Sequence changes in a minibinder against a PadR N-terminal domain-containing protein

The target was the transcription regulator PadR N-terminal domain-containing protein from Candidatus Solincola, and the binder was a minibinder of 64 residues.

Target sequence: MPHGFGADWAQGRGVLKRLLGPAILLLLAEKPQHGYELMGKLKEMGVTQGRDPSVLYRFLRYLERSGMAESTLDDSGSGPARKVYNLTPDGMDMLDMWAANLEEFSSLLEQFKKRYQNLEGEKE
Starting design: DDDDDDDDDEAEFDENLLEAVDSKESKTIKKKGLSLLRKILKRLGGDSPRFRYIRAYVESKINQ

Predicted structure:
């Protein structure tokens, strides 16, 4: 039995953990940005789930190697040059795929909540 | 060697993408997803065991 299966299921953590990749794609589709900006926004969204920031940078490298993202060096600031990432057309297609998949999941979740709420309304 | 555990997150992401592609009923959306999987294989896959499920899936669609 998976060690964290019951706890992750009960808390919904497995679902949120799996949203990290799609969330990165979404944020990059909204605007090109640095990795540290992404980390801040992902933390605000609650999808980091306590993961090490190095996971984000490894995902960005993966997206770049797979052709889903690309980067340019931004040396306009006073510090060391940093990568600015943006989605490629392939990356946008990947985001669209995930968005459609999440829409299907959202419909299922809404049906579950509605039927559960009907049970609570009948407990009188 | 020293950070190979990080490949588990990338492998999980790839497998979730495969599931997303396989689940689509729209031929247009499925074709886009299949194209993405082929590009991943071309750019990263080679003969790596990490991509065995994606490779099998892509091959099965060529022969159909």
């Amino acid at each position: 039995m998976p060690h964290g299966f019951g706890a992750d299921w009960a808390q919904g953590r497995g679902v949120l953990k799996r949203l990290l990749g799609p969330a990165i794609l979404l944020l990059l589709a909204e605007k090109p940005q640095h990795g540290y900006e992404l980390m801040g926004k992902l933390k605000e969204m609650g999808v980091t789930q306590g993961r090490d920031p190095s996971v984000l940078y490894r995902f960005l490298r993966y997206l770049e190697r797979s052709g889903m993202a690309e980067s340019t060096l931004d040396d306009s600031g006073s510090g060391p040059a940093r990568k600015v990432y943006n989605l490629t057309p392939d990356g946008m297609d990947m985001l669209d795929m995930w968005a459609a998949n999440l829409e299907e999941f959202s419909s299922l979740l809404e049906q579950f909540k509605k039927r559960y709420q009907n049970l609570e309304g009948e407990k009188e | 060697d020293d950070d190979d555990d990080d490949d588990d997150d990338e492998a999980e992401f790839d497998e979730n993408l495969l599931e997303a592609v396989d689940s689509k009923e729209s031929k247009t959306i499925k074709k886009k997803g299949l194209s993405l999987l082929r590009k991943i294989l071309k750019r990263l896959g080679g003969d790596s065991p990490r991509f065995r499920y994606i490779r099998a899936y892509v091959e099965s669609k060529i022969n159909q």

Every structure described here, and the effect of every sequence change, was computed with a structure prediction model; nothing was measured.

Trial 1 made the edit L17Q in the starting design, which was at this point the best design so far. Binding after L17Q was predicted to be much weaker, and the edit was not kept. Leu17 sits in the binder's first helix, where it made slight contact with the target's Met94, Met97 and Trp98. The model gave no dependable placement for Gln17, so its new contacts are unknown. A likely reason for the loss is that a polar side chain suits this greasy group of target residues poorly.

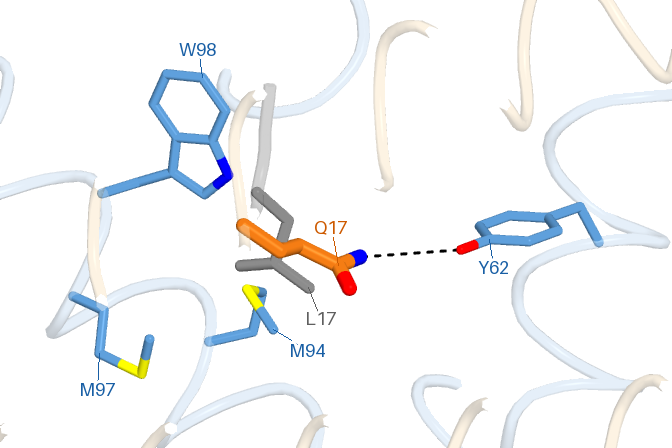
Close-up of L17Q, with the old side chain in gray, the new one in orange and the target's Tyr62, Met94, Met97 and Trp98 in blue. Throughout, dashed lines are the polar contacts of just the one model drawn; some don't hold up in repeat predictions, and the text doesn't count them.

Trial 2 joined two edits in helix 1, F13Q/N16S. Predicted affinity for the F13Q/N16S variant went down sharply, and the starting design remained the best design so far. Phe13 had lain against the target's Gly21, Phe59, Tyr62, Met94 and Trp98, and Asn16 against Trp98. The variant's interface could not be placed reliably. The loss of a large aromatic side chain among aromatic and hydrophobic neighbors may explain much of the drop, but the trial cannot separate the two edits.

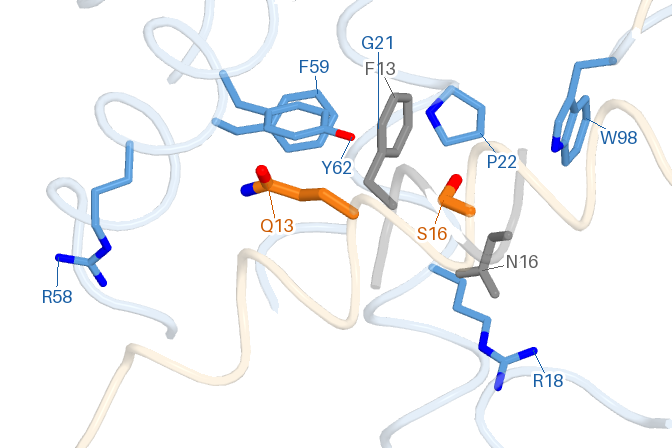
Close-up of F13Q/N16S, with the target's Arg18, Gly21, Pro22, Arg58, Phe59, Tyr62 and Trp98.

Trial 3 tested F13V/K39R, the first edit in helix 1 and the second in helix 2. The F13V/K39R variant was expected to lose much of its affinity for the target, and neither edit was carried forward. Before the change, Phe13 filled the same broad contact with Gly21, Phe59, Tyr62, Met94 and Trp98 of the target, while Lys39 lay along the target's Asp90 and formed a salt bridge with it. No trustworthy new contacts were predicted. Valine is hydrophobic but much smaller than phenylalanine and not aromatic, which may have mattered here; the share due to K39R is open.

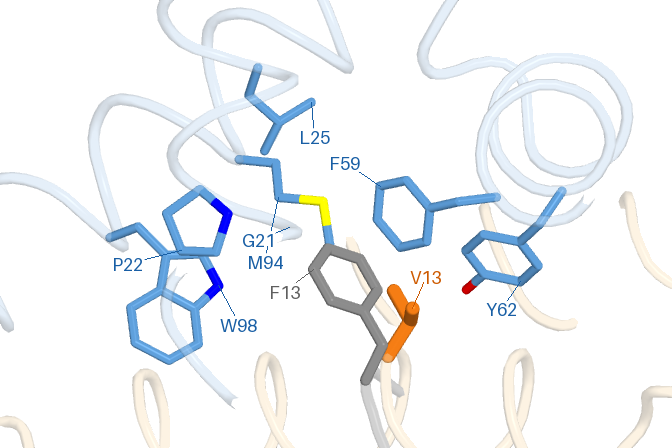
Close-up of F13V, with the target's Gly21, Pro22, Leu25, Phe59, Tyr62, Met94 and Trp98.

Trial 4 combined E12N in helix 1 with I29H in helix 2. Binding after E12N/I29H was predicted to be weaker, so both edits were dropped. In the best design so far, Glu12 formed a salt bridge with the target's Arg18, and Ile29 rested on the target's Met97. The pose of the variant was too uncertain to show what replaced these contacts. Asparagine carries no charge to pair with Arg18, and histidine is more polar than isoleucine, so either edit could have contributed.

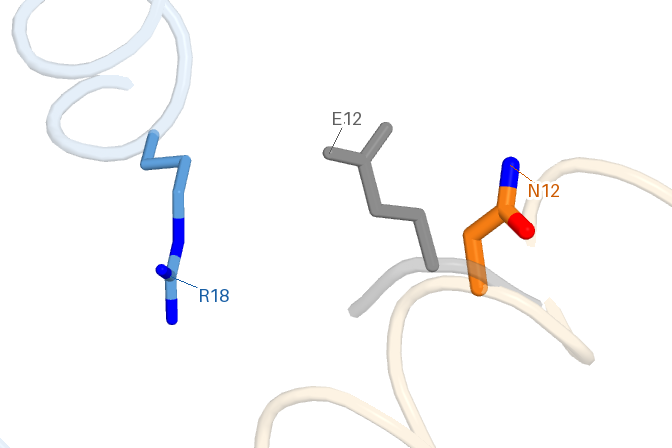
Close-up of E12N, with the target's Arg18.

Trial 5 made the single edit E15Q in helix 1. Predicted affinity for the E15Q variant went down, and Glu15 was retained. Neither Glu15 nor Gln15 had a lasting contact with the target. The one recorded difference lay elsewhere: the binder's Leu36, in helix 2, no longer touched the target's Asp93. The edit removes a negative charge, but the contacts do not explain why that should weaken binding.

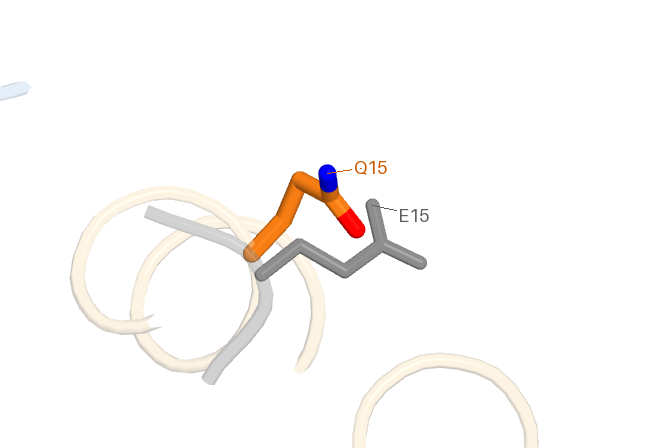
Close-up of E15Q, where no target residue is close enough to be drawn.

Trial 6 returned to position 17 in helix 1 with L17D. The L17D variant was expected to lose much of its affinity for the target, and Leu17 stayed in place. As before, the leucine had only light contact with the target's Met94, Met97 and Trp98, and the model could not settle how Asp17 would sit. The probable reason is that a charged side chain is costly to place beside hydrophobic ones.

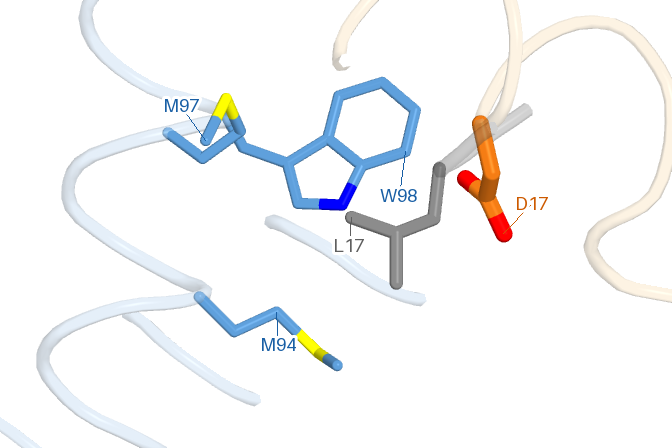
Close-up of L17D, the variant laid onto the earlier design's pose, with the target's Met94, Met97 and Trp98.

Trial 7 carried L44M, near the end of helix 2, and R50Q, in helix 3. Binding after L44M/R50Q was predicted to be weaker, and the best design so far was unchanged. Leu44 had rested against the target's Tyr62, Arg65 and Ser66, whereas Arg50 only brushed Tyr62. The variant's contacts were not resolved with confidence. Methionine is also hydrophobic, so polarity does not account for a loss at position 44, and the trial does not show which edit was responsible.

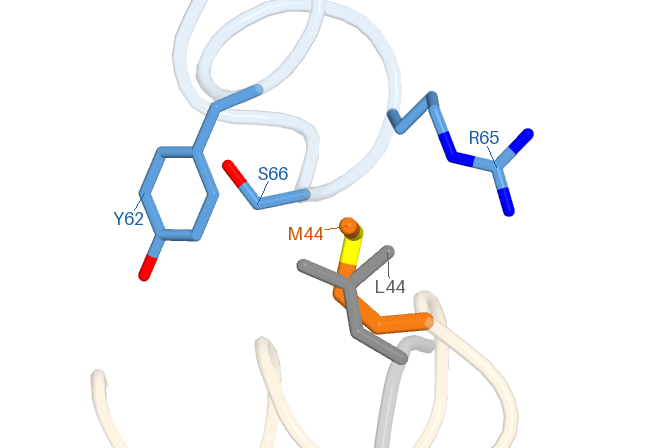
Close-up of L44M, with the target's Tyr62, Arg65 and Ser66.

Trial 8 made the edit D14I in helix 1. Predicted affinity for the D14I variant went down, and the edit was not adopted. Asp14 had hydrogen-bonded to the target's Tyr62 and lain against it; Ile14 kept no steady contact. Elsewhere, the binder's Asp9 gained a salt bridge with Arg58, Phe13 reached Leu63 and Ile40 reached Ser66, while Asn16 lost Trp98 and Lys32 lost its salt bridge with Asp93. The isoleucine side chain cannot hydrogen-bond, and the lost link to Tyr62 was apparently not made good by the gains.

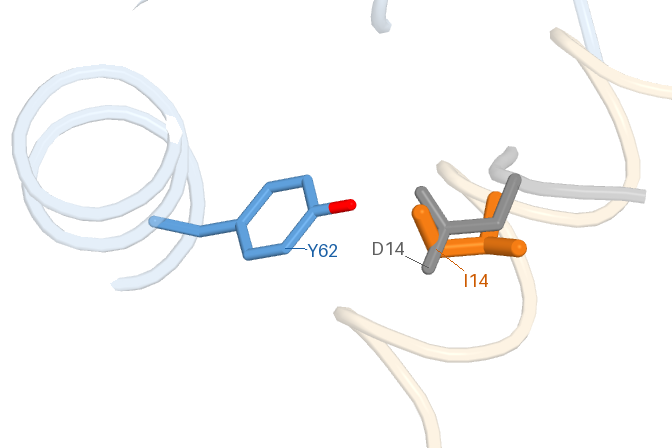
Close-up of D14I, with the target's Tyr62.

Trial 9 paired E12P in helix 1 with R43K in helix 2. The E12P/R43K variant was expected to lose affinity for the target, and both original residues were kept. Glu12 had formed its salt bridge with the target's Arg18. Arg43 had done more: its side chain hydrogen-bonded to the backbone of the target's Ser66, lay against Ser66 and Gly67, and formed a salt bridge with Asp90. No reliable pose was found for the variant. Proline cannot replace the charge of Glu12, and it tends to disturb helices, which may be part of the cause; the effect of R43K alone is unknown.

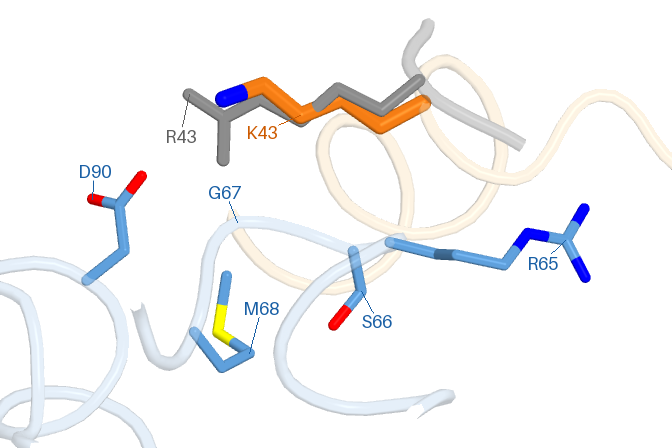
Close-up of R43K, with the target's Arg65, Ser66, Gly67, Met68 and Asp90.

Trial 10 joined E10L in helix 1 to L36N in helix 2. Binding after E10L/L36N was predicted to be weaker, and neither edit was kept. Leu10 held the contact of Glu10 with the target's Tyr62 and added Phe59. Asn36 gained a hydrogen bond to the target's Asp93, but the contacts of Leu36 with Met68, Asp90 and Met94 were gone. Phe13 of the binder shifted too, gaining Pro22 and Leu63 and losing Met94 and Trp98; Leu17 gained Met68, and Lys24 lost its salt bridge with Glu104. The smaller, polar side chain at position 36 may have cost hydrophobic contact, though the edits were not tested apart.

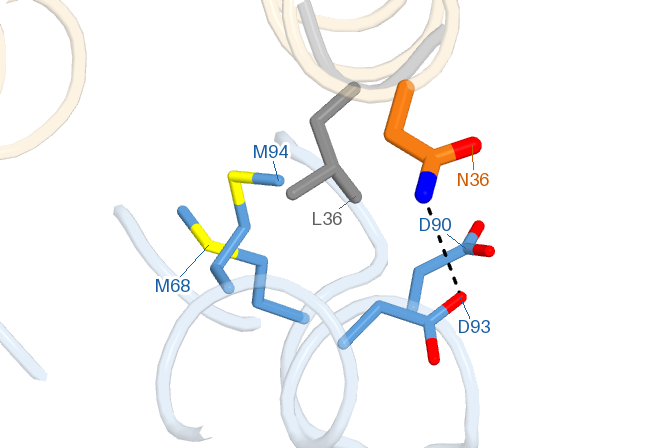
Close-up of L36N, with the target's Met68, Asp90, Asp93 and Met94.

Trial 11 tested E12W/L36H, again one edit in helix 1 and one in helix 2. Predicted affinity for the E12W/L36H variant went down sharply, and the starting design was still the best design so far. The edits replaced Glu12, the salt-bridge partner of the target's Arg18, and Leu36, which lay against Met68, Asp90, Asp93 and Met94. The new arrangement was not predicted confidently. Tryptophan lacks the negative charge and histidine is more polar than leucine, so both changes are plausible sources of the loss.

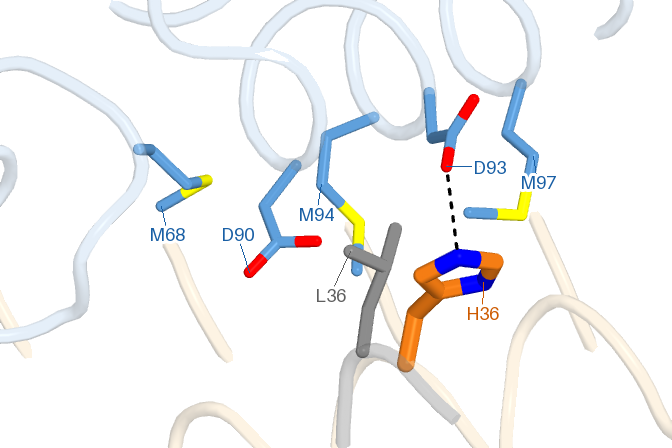
Close-up of L36H, with the target's Met68, Asp90, Asp93, Met94 and Met97.

Trial 12 made D9E in helix 1 together with K24I in the loop that follows it. The D9E/K24I variant was expected to gain affinity for the target, and both edits were carried forward in a new best design so far. Asp9 had made only slight contact with the target's Arg51, Val55 and Phe59; Glu9 lay against Val55 and formed a salt bridge with Arg58. Lys24 had touched Met97 and Asn101 and formed a salt bridge with Glu104; Ile24 kept only Met97. In addition, the binder's Leu17 gained firm contact with Met97 and Trp98, and Ala20 with Trp98. The longer acidic side chain at position 9 may have helped it reach Arg58, but the gain belongs to the pair.

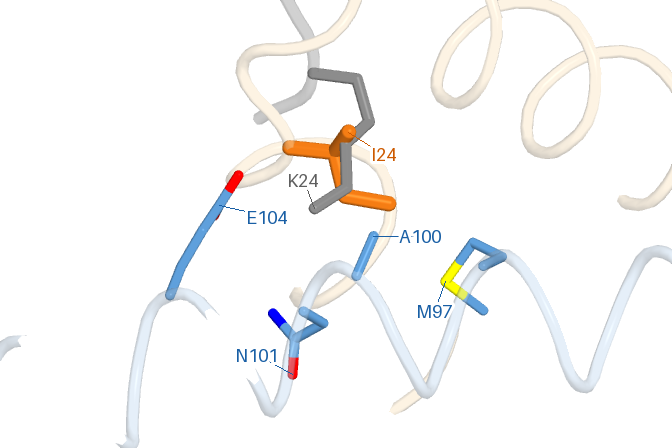
Close-up of K24I, with the target's Met97, Ala100, Asn101 and Glu104.

Trial 13 applied K39R alone, in helix 2 of the new best design so far. Binding after K39R was predicted to be weaker, and Lys39 was kept. Arg39 preserved the salt bridge with the target's Asp90 but no longer lay against that residue. Leu17 gained Tyr62 and lost Met97, Ile40 gained Ser66, and the backbone of Leu44 gained a hydrogen bond to Arg65. Ile29 lost Ala100, and Lys32 lost its salt bridge with Asp93. Both side chains are positively charged, so charge alone does not explain the result; the lost contacts may.

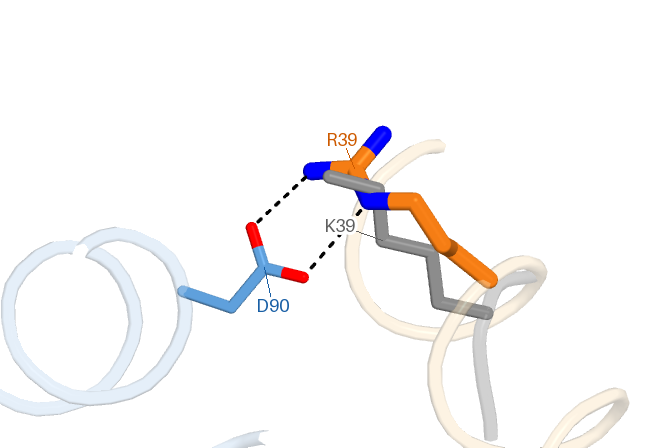
Close-up of K39R, with the target's Asp90.

Trial 14 made the edit A20T in helix 1. Predicted affinity for the A20T variant went down, and the alanine was retained. Ala20 had lain against the target's Trp98 and Asn101. Thr20 kept Asn101, added Met97 and hydrogen-bonded to Arg18, but lost Trp98. The bulkier, more polar side chain was perhaps a poorer neighbor for the tryptophan, and the new hydrogen bond did not compensate in the prediction.

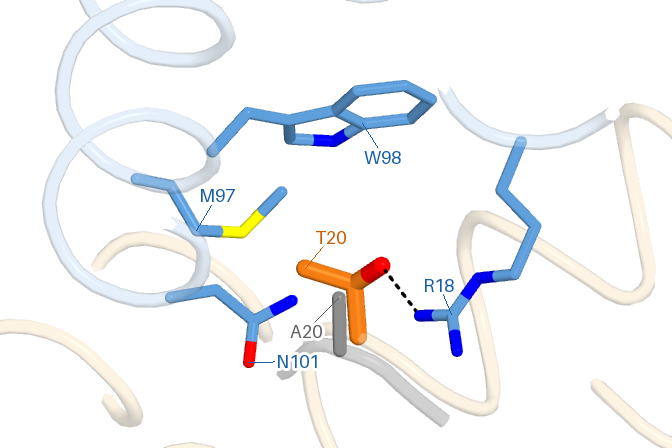
Close-up of A20T, with the target's Arg18, Met97, Trp98 and Asn101.

Trial 15 combined E10D in helix 1 with K39G in helix 2. The E10D/K39G variant was expected to lose much of its affinity for the target, and both edits were discarded. Glu10 had rested on the target's Tyr62 and formed a salt bridge with Arg65, while Lys39 had its contact and salt bridge with Asp90. The variant's new contacts could not be determined. Glycine has no side chain with which to pair with Asp90, a probable part of the cause. Aspartate keeps the charge of Glu10 on a shorter side chain, and its own effect was not isolated.

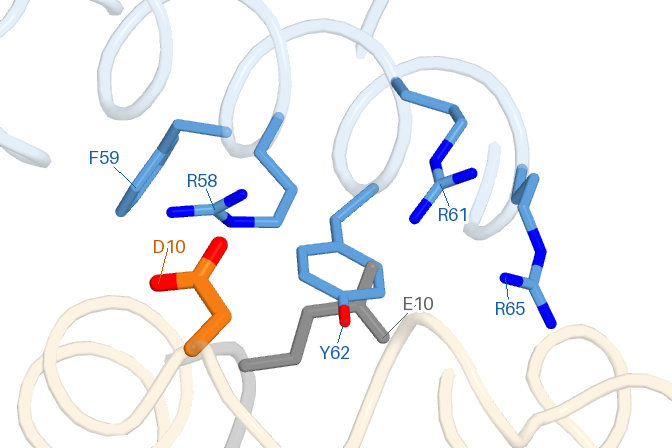
Close-up of E10D, with the target's Arg58, Phe59, Arg61, Tyr62 and Arg65.

Trial 16 placed F13S in helix 1 and I40K in helix 2. Binding after F13S/I40K was predicted to be much weaker, and the best design so far stood. Phe13 had been in contact with the target's Gly21, Phe59 and Tyr62; Ile40 had only grazed Tyr62, Ser66, Met68 and Met94. The model offered no firm placement for the new side chains. Serine is small and polar and cannot supply the aromatic surface of Phe13, which may account for part of the loss, with I40K a possible contributor.

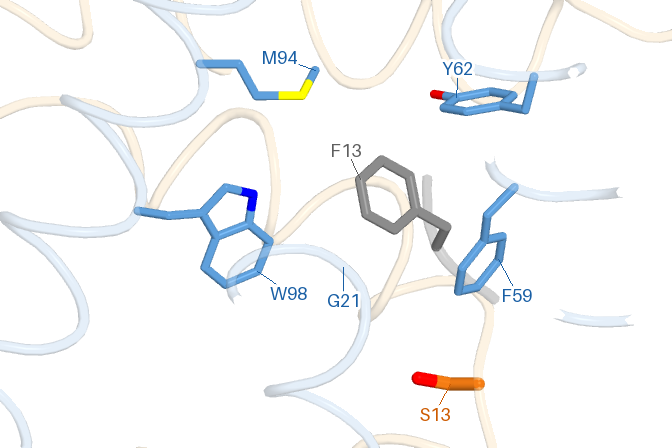
Close-up of F13S, the variant laid onto the earlier design's pose, with the target's Gly21, Phe59, Tyr62, Met94 and Trp98.

Trial 17 made two edits in helix 2, I29Y/K32R. Predicted affinity for the I29Y/K32R variant went down, and neither edit was kept. Ile29 had lain against the target's Met97 and Ala100, and Tyr29 kept only Ala100. Lys32 had formed a salt bridge with Asp93, whereas Arg32 made just glancing contact with Asp93 and Met97. The binder's Leu17 also lost Met97, and Leu36 lost Met68. The lost salt bridge and hydrophobic contacts together may explain the result, but the two edits cannot be told apart.

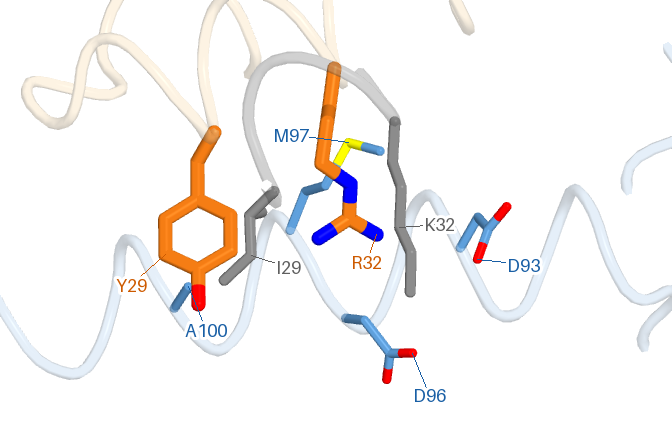
Close-up of I29Y/K32R, with the target's Asp93, Asp96, Met97 and Ala100.

Trial 18 made the edit E25S in the loop after helix 1. The E25S variant was expected to gain affinity for the target, and the edit was carried forward, joining D9E and K24I in the best design so far. Glu25 had sat close to the target's Glu104, a residue of like charge. Ser25 hydrogen-bonded to Glu104 through both its side chain and its backbone. Ala20 gained a backbone hydrogen bond to Asn101, Leu44 one to Arg65, and Ile40 a contact with Ser66. Some contacts were lost: Leu17 and Ile24 each left Met97, and Ile29 left Ala100. Relief of the repulsion between two negative charges is the likely reason for the gain.

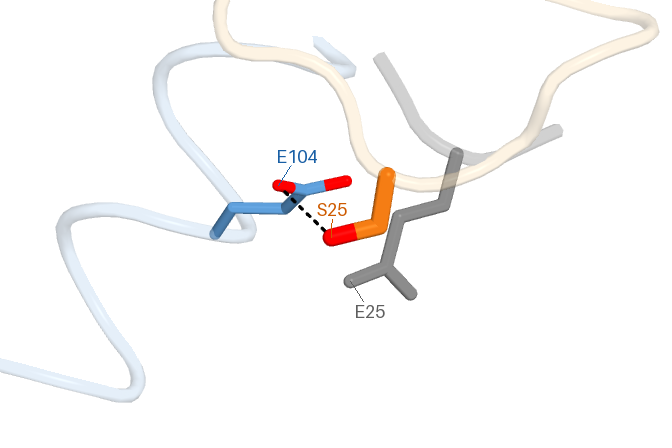
Close-up of E25S, with the target's Glu104.

Trial 19 joined N16V in helix 1 to K39R in helix 2. Binding after N16V/K39R was predicted to be much weaker, and both edits were left out. Val16 still rested on the target's Trp98, as Asn16 had, and Arg39 kept the salt bridge with Asp90 but not the closer contact of Lys39. The binder's Leu17 gained Tyr62, while Ser23 lost a hydrogen bond to Asn101, Ile29 lost Met97 and Leu36 lost Met68. These scattered losses may have contributed, but the contacts at position 16 itself do not explain so large a drop.

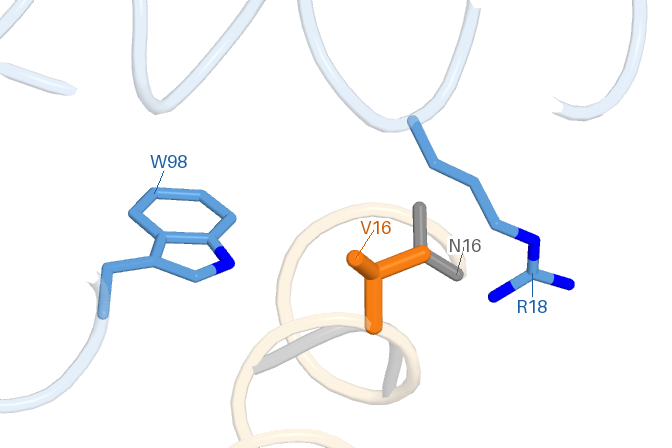
Close-up of N16V, with the target's Arg18 and Trp98.

The overall best was therefore the starting design with D9E, K24I and E25S, and its affinity was predicted to be far higher than that of the start.

Final design: DDDDDDDDEEAEFDENLLEAVDSISSKTIKKKGLSLLRKILKRLGGDSPRFRYIRAYVESKINQ

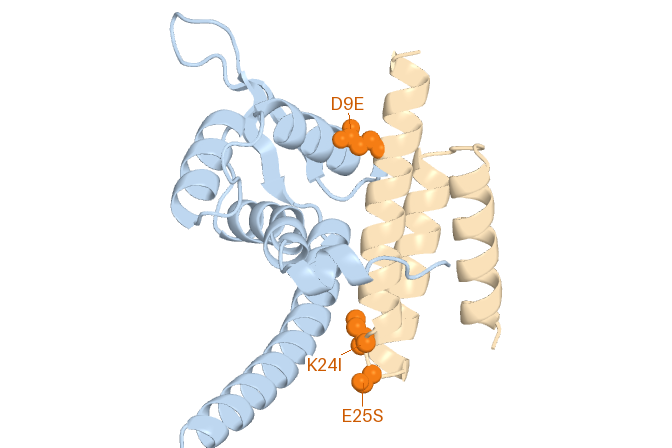
The whole final complex, with the target in pale blue, the binder in pale orange and the side chains that differ from the start as orange spheres.

The predictions favor a binder that meets this target with a hydrophobic core edged by matched charges. In helix 1, position 17 calls for a hydrophobic side chain facing the target's Met94 and Trp98: glutamine and aspartate, each tested alone, both brought large predicted losses. Position 13 appears to need a large aromatic side chain against Phe59 and Tyr62, since glutamine, valine and serine all accompanied large losses, though always beside a second edit. Alanine was preferred to threonine at position 20, near Trp98 and Asn101. In helix 2, leucine at position 36 and isoleucine at position 29 seem worth keeping for their contact with the target's methionines, with the doubt that neither was varied alone.

Around this core, acidic side chains on helix 1 suit the target's arginines and Tyr62. Aspartate at position 14 was favored over isoleucine in a trial of its own. Glutamate at positions 9, 10 and 12 is consistent with the results, but those positions were changed only in pairs. On helix 2, lysine at position 39 was preferred to arginine opposite Asp90, which shows that keeping the charge is not always enough. Arg43, with its links to Ser66 and Asp90, is best left alone until it is tested singly.

Near Glu104, the predictions favor a small polar residue such as serine at position 25 and advise against an acidic one. Isoleucine at position 24 was acceptable in company with D9E, even though it gave up a salt bridge there. The main things to avoid are polar or charged side chains in the hydrophobic core, and the loss of charges that pair with the target. Glu15 is a reminder of the limits of such rules: its replacement was predicted to weaken binding, yet it touched nothing on the target.